# Exploring mutations in a minibinder for adenine phosphoribosyltransferase

The target is adenine phosphoribosyltransferase from Bacteroidota: MSVREKIDNVIRTVPDFPKNGINFKDITSLLMDSELSNKIIDTFIQRLKNIKVDAIVGIESRGFLYGFLLANKMNIPFIPIRKKGKLPSETISMSYKLEYGTSTIEVHKKDIKKDWNILIHDDLLATGGTATAAAELIKKLDAKVAGFAFIISLDYLSGKSCLKKYSTNIITLKDYLI

The starting design is a 65-residue minibinder: RRLDRAELIDKDIAEYRDASGRRRIAALDVYRLPDGRIRYVLILNGDAATEVYDADRYFGFDYRQ

Computed backbone of the complex, before any changes:
Amino acid sequence: MSVREKIDNVIRTVPDFPKNGINFKDITSLLMDSELSNKIIDTFIQRLKNIKVDAIVGIESRGFLYGFLLANKMNIPFIPIRKKGKLPSETISMSYKLEYGTSTIEVHKKDIKKDWNILIHDDLLATGGTATAAAELIKKLDAKVAGFAFIISLDYLSGKSCLKKYSTNIITLKDYLI
Amino acid sequence: RRLDRAELIDKDIAEYRDASGRRRIAALDVYRLPDGRIRYVLILNGDAATEVYDADRYFGFDYRQ
């Protein structure tokens, strides 16, 4: 069974939440499967073998989990990107509007060095809005976007097209096409 | 503007059946409203319209909980 099939099979379904006929997909069940989790990390590393990466940023909160595991396995720094107001020292931030609200993310200004090649990680790629904001933070710090890594992609929402202006290295493991 | 002041706190997915009975995966965005309520925004595949649901309960992975 392929990694993408295993991911799909392990994700837990919560029926009729938030309403009847809508079934929530709880991806935290991946955390219970250490063998699959190791395989996810190994798959990311294989896909990154020809890409220079100096550090990994993970987007709060689920981007911390596999993002830290990946950085640790690659023996490079992990740097959290957090929601505004959660980081205790000098930060740089990016706000973006969504149809139903806003998001503001920030990173410690001194944690990312100029000209570093940064891999941006989160668990899910949907429209690409959050990852775009993260890429803009990296560029504001005069670092380079080496690429993006996601566990899941909702390809019909075209997030990959949105991200291609920052990097063509867009790694996704389980793509939902329709 | 109430929608501009809602904070996106999580991005999830959900499974549903479309009008022809076919299984689809939707985006499910989660917001915290200024009054503390939780708003789920369901973005259905192949439909520009979205569905909005309010709840008192949050299941997200958030270190602030």

The binder's first strand runs across the site, pairing its backbone with the target's Asn23 and Lys25. The target offers charges at Lys19, Lys25 and Arg62, and nonpolar surfaces around Phe17 and Phe24, Leu98 and Tyr100, and Leu124 and Leu154.

All structures and binding changes here are computer predictions rather than lab measurements. Each trial is compared with the working design, the best one so far.

## Trial 1: A14L/E15Y/Y63W

What do two first-strand mutations and a tryptophan in a loop do?

Result: Predicted binding is sharply reduced, and no reliable complex emerges. In the working design, Glu15 forms a salt bridge with target Lys25, which neutral tyrosine cannot reproduce. Leucine may also crowd target residues 22–25, which Ala14 only grazes, and Tyr63's contacts with target Ser61 and Phe64 may not suit a bigger ring.

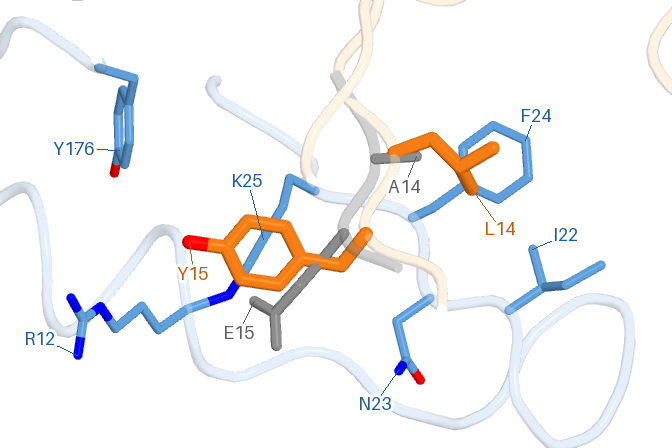
E15Y and A14L near target Ile22, Asn23, Phe24 and Lys25, with old side chains in gray, new ones in orange and target residues in blue. The close-ups each come from a single predicted structure, whose polar contacts are dashed; the text counts only contacts that most of the models share.

## Trial 2: I13A/E15Y

How does alanine at 13 fare alongside tyrosine at 15?

Result: The pair is expected to hurt badly, and the binder's placement becomes uncertain. Its Ile13 normally rests against target Lys25, Leu124 and Leu154. Alanine is probably too short to fill that space, though the neighboring salt bridge is also sacrificed.

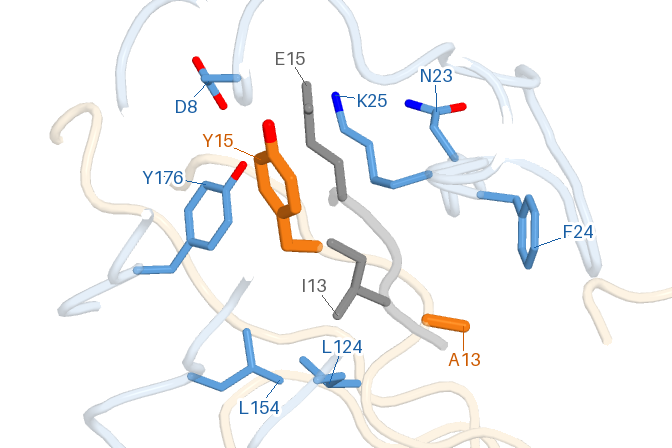
I13A and E15Y, overlaid on the earlier pose, near target Lys25, Leu124 and Leu154.

## Trial 3: E7L/E15M

What if two first-strand glutamates become hydrophobic?

Result: Predicted binding is reduced. Binder position 7 only brushes target Thr102 either way. Met15 keeps the backbone pairing and leans on target Asn23, but gives up both packing and the salt bridge with target Lys25, the likelier source of the decline.

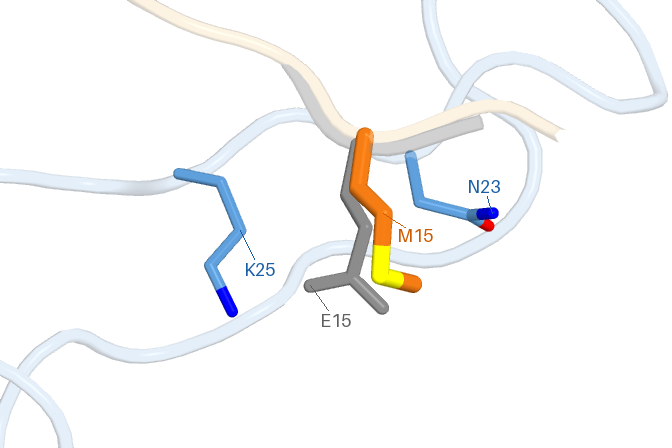
E15M with target Asn23 and Lys25.

## Trial 4: A26S/T50D/E51H

How do three polar replacements further along the chain behave?

Result: Predicted binding falls steeply, with no dependable pose. The binder's Thr50 had packed against target Tyr100, its Glu51 had paired with target Lys19, and its Ala26 had grazed target Leu154 and Tyr156. A charged aspartate may sit poorly against the aromatic ring, but the three effects cannot be separated.

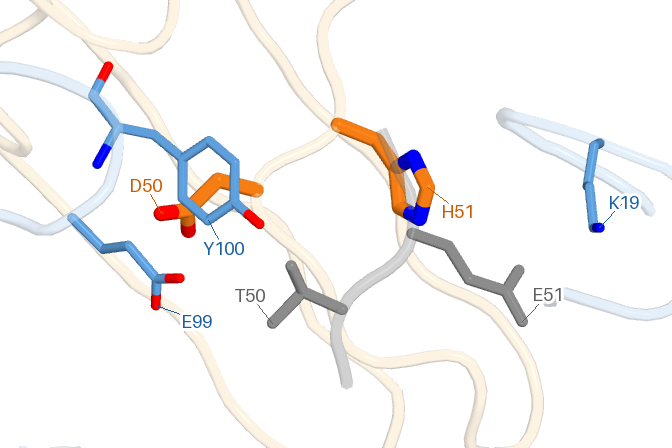
T50D and E51H, overlaid on the earlier pose, near target Lys19, Glu99 and Tyr100.

## Trial 5: Y16L/Y31R

What happens when two tyrosines become leucine and arginine?

Result: These mutations are expected to hurt severely, and the complex cannot be modelled with confidence. Binder Tyr16 had touched target Ile22, while Tyr31 had covered target Leu98, Tyr100 and Gly101. A flexible, charged arginine may be a poor substitute for a ring on that largely nonpolar patch.

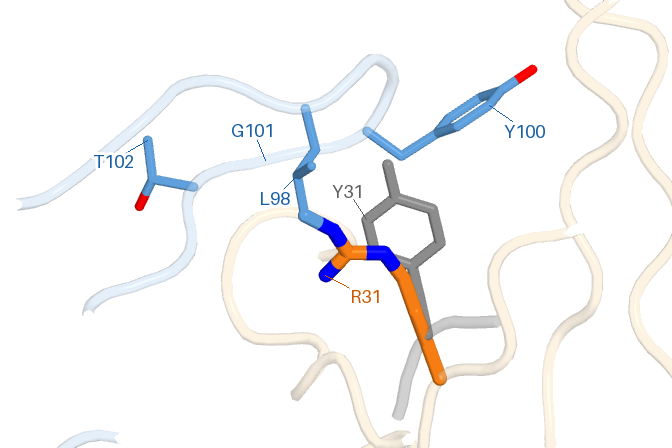
Y31R with target Leu98, Tyr100, Gly101 and Thr102.

## Trial 6: A14N/N45I/R64W

What comes of changing one strand position and two loop positions?

Result: Predicted binding is greatly reduced, leaving no trustworthy structure to inspect. Isoleucine cannot make the side-chain hydrogen bond from binder Asn45 to the backbone of target Ile178, and Arg64 had rested on target Lys86. As in trial 1, binder position 14 also grows where room may be scarce.

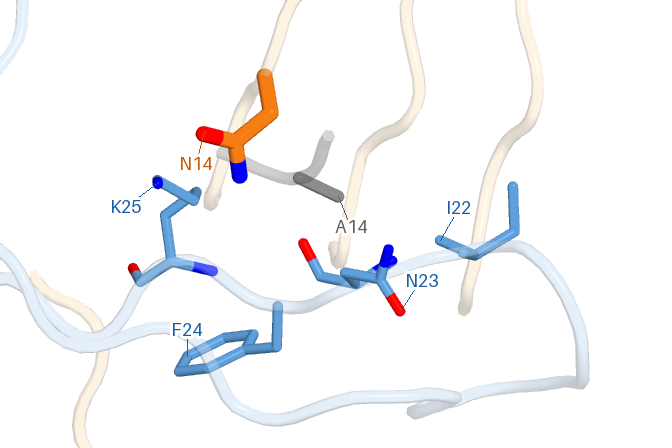
A14N, overlaid on the earlier pose, near target Ile22, Asn23, Phe24 and Lys25.

## Trial 7: E15D/E51M

What if one glutamate is shortened and another becomes methionine?

Result: Predicted binding is essentially unchanged, so the working design stays. Binder Asp15 preserves the salt bridge with target Lys25 and adds a hydrogen bond to target Asn23. Met51 loses the bridge to target Lys19. This suggests that charge matters more than length at 15, and that the bridge from 51 is dispensable.

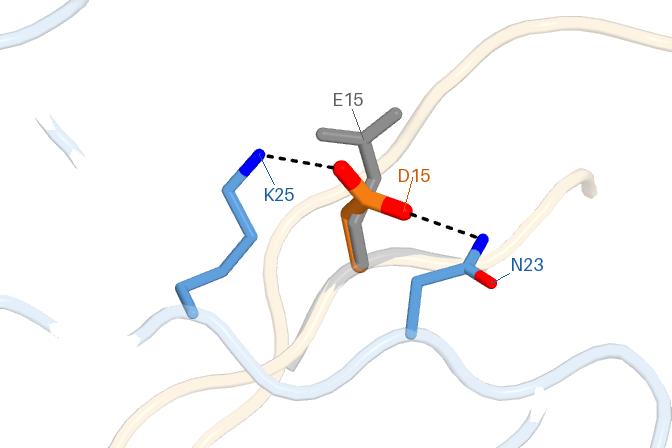
E15D with target Asn23 and Lys25.

## Trial 8: I9W/A26W

How does a tryptophan in each of the first two strands work out?

Result: Predicted binding drops dramatically, and no clear pose remains. Binder Ile9 had engaged target Lys83 through its backbone, and Ala26 had sat close to target Leu154 and Tyr156. Either bulky ring might clash, although serine at 26 also accompanied a large loss, so size may not be the whole story.

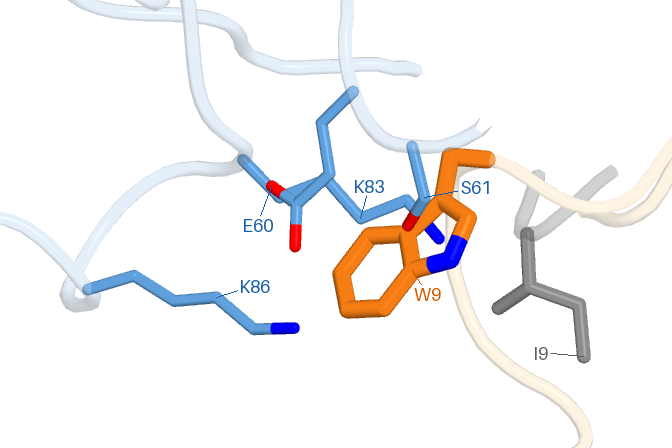
I9W, overlaid on the earlier pose, near target Glu60, Ser61, Lys83 and Lys86.

## Trial 9: L8F/I38F

What do phenylalanines in the first and third strands bring?

Result: Predicted binding is improved, and both mutations join the working design. Binder Phe8 packs against target Leu98 and Ser103, as leucine did, although the backbone pairing with target Thr102 disappears. Its broader ring may fill the space better. Phe38 makes no consistent target contact but could act through the binder's fold, so neither can claim the gain alone.

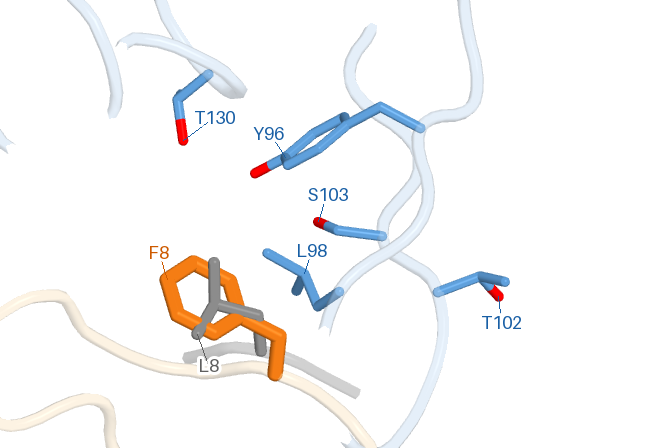
L8F with target Tyr96, Leu98, Thr102 and Ser103.

## Trial 10: L3F/I13L

What about phenylalanine near the N-terminus and leucine at 13?

Result: Predicted binding holds level, and neither mutation is kept. Binder position 3 has no lasting target contact before or after. Leu13 retains target Lys25, Leu124 and Leu154 as partners and trades Ile27 for Ile152. A similarly sized hydrophobic side chain seems to serve equally well.

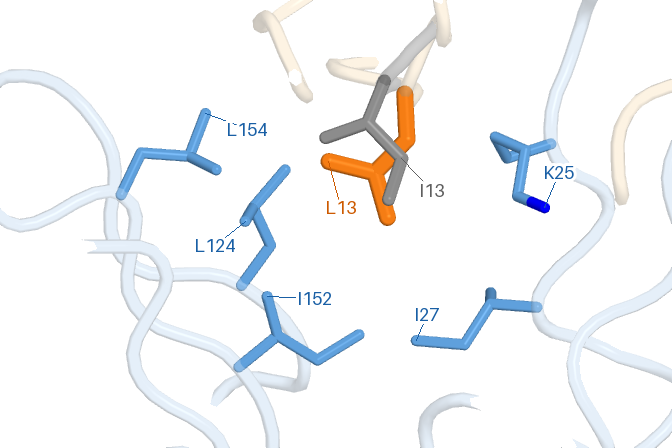
I13L with target Lys25, Ile27, Leu124, Ile152 and Leu154.

## Trial 11: I13P/N45V

How does the design respond to proline at 13 and valine at 45?

Result: The combination is expected to hurt. Binder Pro13 keeps a backbone hydrogen bond with target Lys25 but no longer reaches target Leu124 or Leu154, plausibly leaving their nonpolar surface uncovered. Val45, like the asparagine before it, only skims the target around Tyr156.

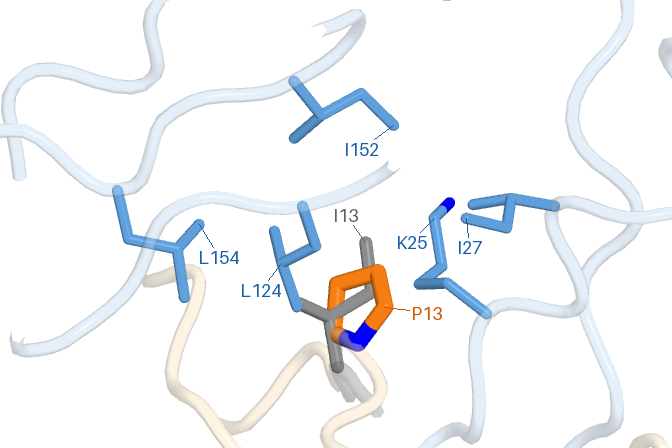
I13P with target Lys25, Ile27, Leu124 and Leu154.

## Trial 12: A6L/I13E/A14E

What do a loop leucine and two adjacent glutamates do?

Result: Predicted binding is far weaker, and the binder finds no convincing position. Its Ala6 and Ala14 had touched the target only lightly, but Ile13 had nestled among target Ile27, Leu124 and Leu154. Burying a charge there is probably costly, and position 14 is again enlarged.

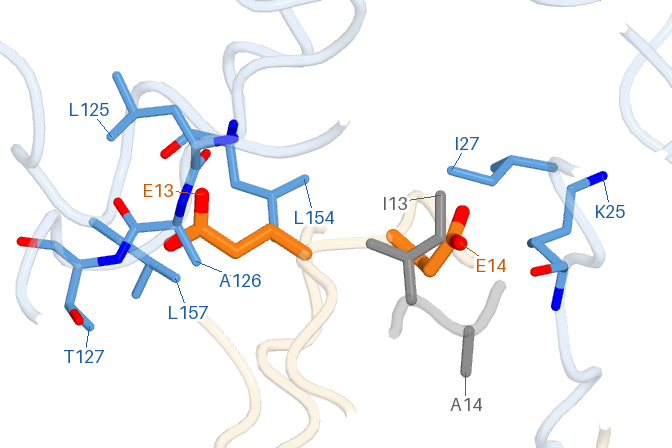
I13E and A14E, overlaid on the earlier pose, near target Lys25, Ile27 and Leu154.

## Trial 13: Y53F/F59Q

What if one aromatic loses its hydroxyl and another becomes glutamine?

Result: Predicted binding is about the same, and the working design stands. Binder Phe53 still lies against target Pro18 and Lys19 and adds Ile22. Gln59 largely lets go of target Phe17 and Phe24. Either the changes offset each other, or the hydroxyl at 53 and the ring at 59 both contribute little.

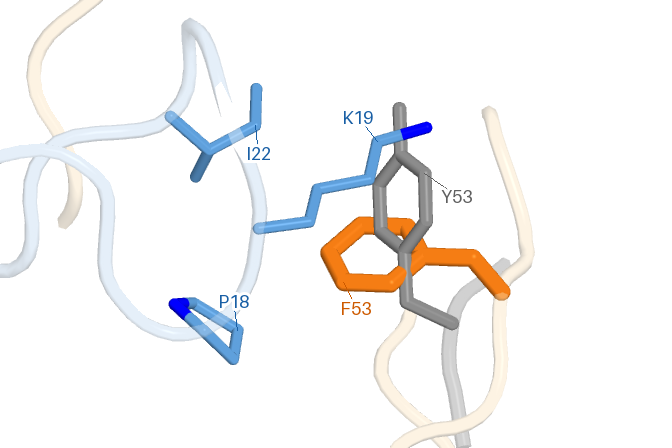
Y53F with target Pro18, Lys19 and Ile22.

## Trial 14: D10E/L44P/A55H

How do a longer acid, a loop proline and a histidine combine?

Result: Together they are expected to help, and all three are carried forward. Binder Glu10 maintains the salt bridge with target Arg62. Where Ala55 touched only target Phe17, His55 also packs against Pro18 and hydrogen-bonds to its backbone. Binder Pro44 makes little contact itself but may shape its loop: neighboring Ile43 gains a backbone hydrogen bond to target Tyr156, while Ile25 loses one.

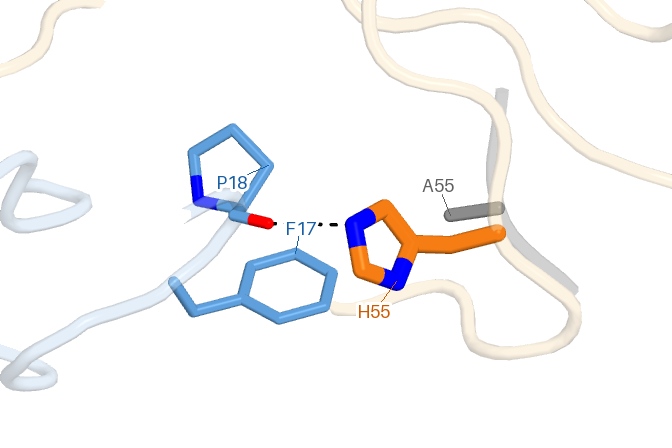
A55H with target Phe17 and Pro18.

## Trial 15: R1E/P44L

What follows from reversing the first residue's charge and restoring leucine at 44?

Result: Predicted binding declines. Neither new side chain holds a steady target contact, and the hydrogen bond to target Tyr156 shifts from binder Ile43 back to Ile25. That reversal supports a loop-shaping role for proline, though R1E may contribute to the loss.

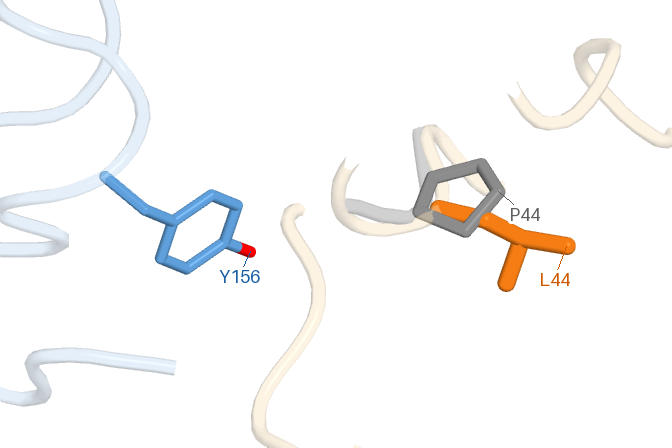
P44L with target Tyr156.

## Trial 16: F8Y/N45P

What is the effect of a hydroxyl at 8 and a proline at 45?

Result: Predicted binding is unchanged, so neither is adopted here. Binder Tyr8 reproduces phenylalanine's packing with target Leu98 and Ser103 and its backbone hydrogen bond to Lys83, with no evident partner for the hydroxyl. Pro45 meets target Tyr156 and Ile178 just as asparagine did.

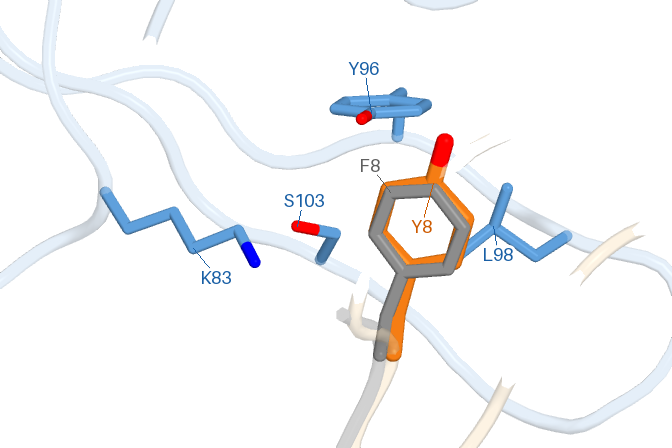
F8Y with target Lys83, Tyr96, Leu98 and Ser103.

## Trial 17: A14Q/E15Q/P44M

How do two neighboring glutamines and a loop methionine fare?

Result: They are expected to hurt a great deal. Binder Gln14 actually adds contacts, packing against target Ile22, Asn23 and Phe24 and hydrogen-bonding to the Phe17 backbone. However, Gln15 loses the salt bridge with target Lys25, and Met44 removes the loop proline while only grazing target Tyr156. Those losses may outweigh the new contacts, or the larger residue at 14 may itself strain the fit.

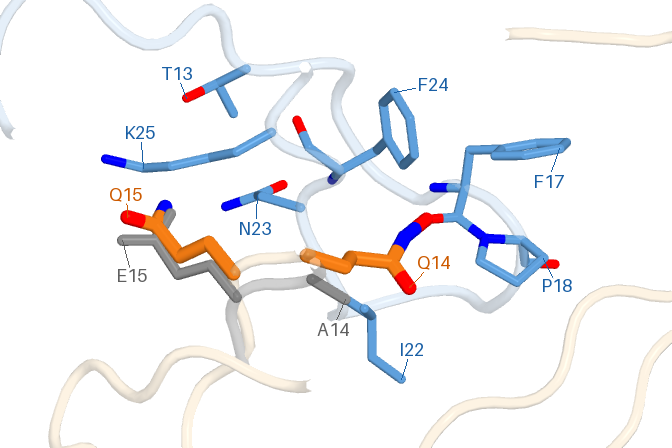
E15Q and A14Q with target Phe17, Ile22, Asn23, Phe24 and Lys25.

## Trial 18: N45P/F59P

What happens with prolines at two loop positions?

Result: Predicted binding improves, and both are retained. Binder Pro45 keeps the contacts with target Tyr156 and Ile178. Pro59 packs against target Phe17 and Phe24, whereas phenylalanine had been touching Val14 and Phe17. Proline sits well against aromatic rings and may stiffen the loop. The level outcome with N45P in trial 16 points toward F59P, but neither is tested alone.

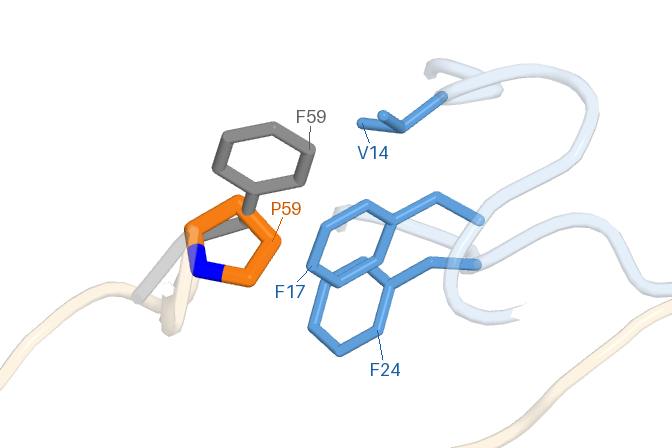
F59P with target Val14, Phe17 and Phe24.

## What this target wants

The best design overall carries L8F/D10E/I38F/L44P/N45P/A55H/F59P. Its complex is confidently modelled, and its predicted binding is much improved over the start.

Final sequence: RRLDRAEFIEKDIAEYRDASGRRRIAALDVYRLPDGRFRYVLIPPGDAATEVYDHDRYPGFDYRQ

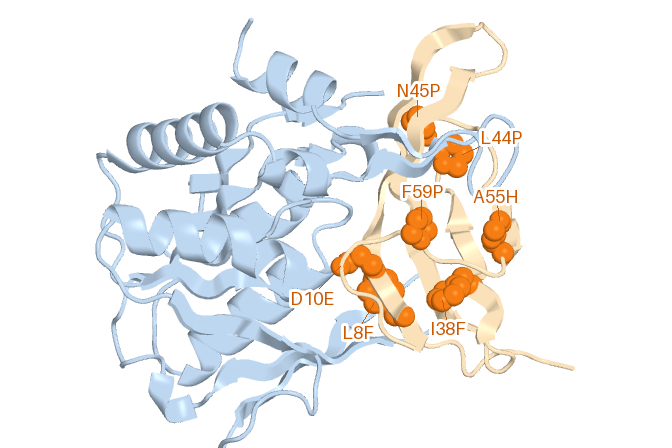
The whole final complex, with the target in pale blue, the binder in pale orange and side chains that differ from the start as orange spheres.

The predictions favor a first strand that pairs with target Asn23 and Lys25. Binder position 13 wants isoleucine or leucine to reach target Leu124 and Leu154, and position 15 wants glutamate or aspartate for target Lys25. Position 14 appears best left as alanine. An aromatic at 8 suits target Leu98, and acids at 10 and 12 meet target Arg62, although 12 is never varied.

Around that strand, the favored design places Tyr31 against target Leu98 and Tyr100, and Tyr53, His55 and Pro59 over the target loop from Phe17 to Phe24. Its prolines at 44 and 45 sit beside target Tyr156.

The predictions argue against a small or charged residue at binder position 13, a neutral one at 15, anything larger at 14, and replacing Ala26 or Pro44. Because every trial combines mutations, these preferences are inferences, best supported where the pattern recurs, as at 13, 14 and 15.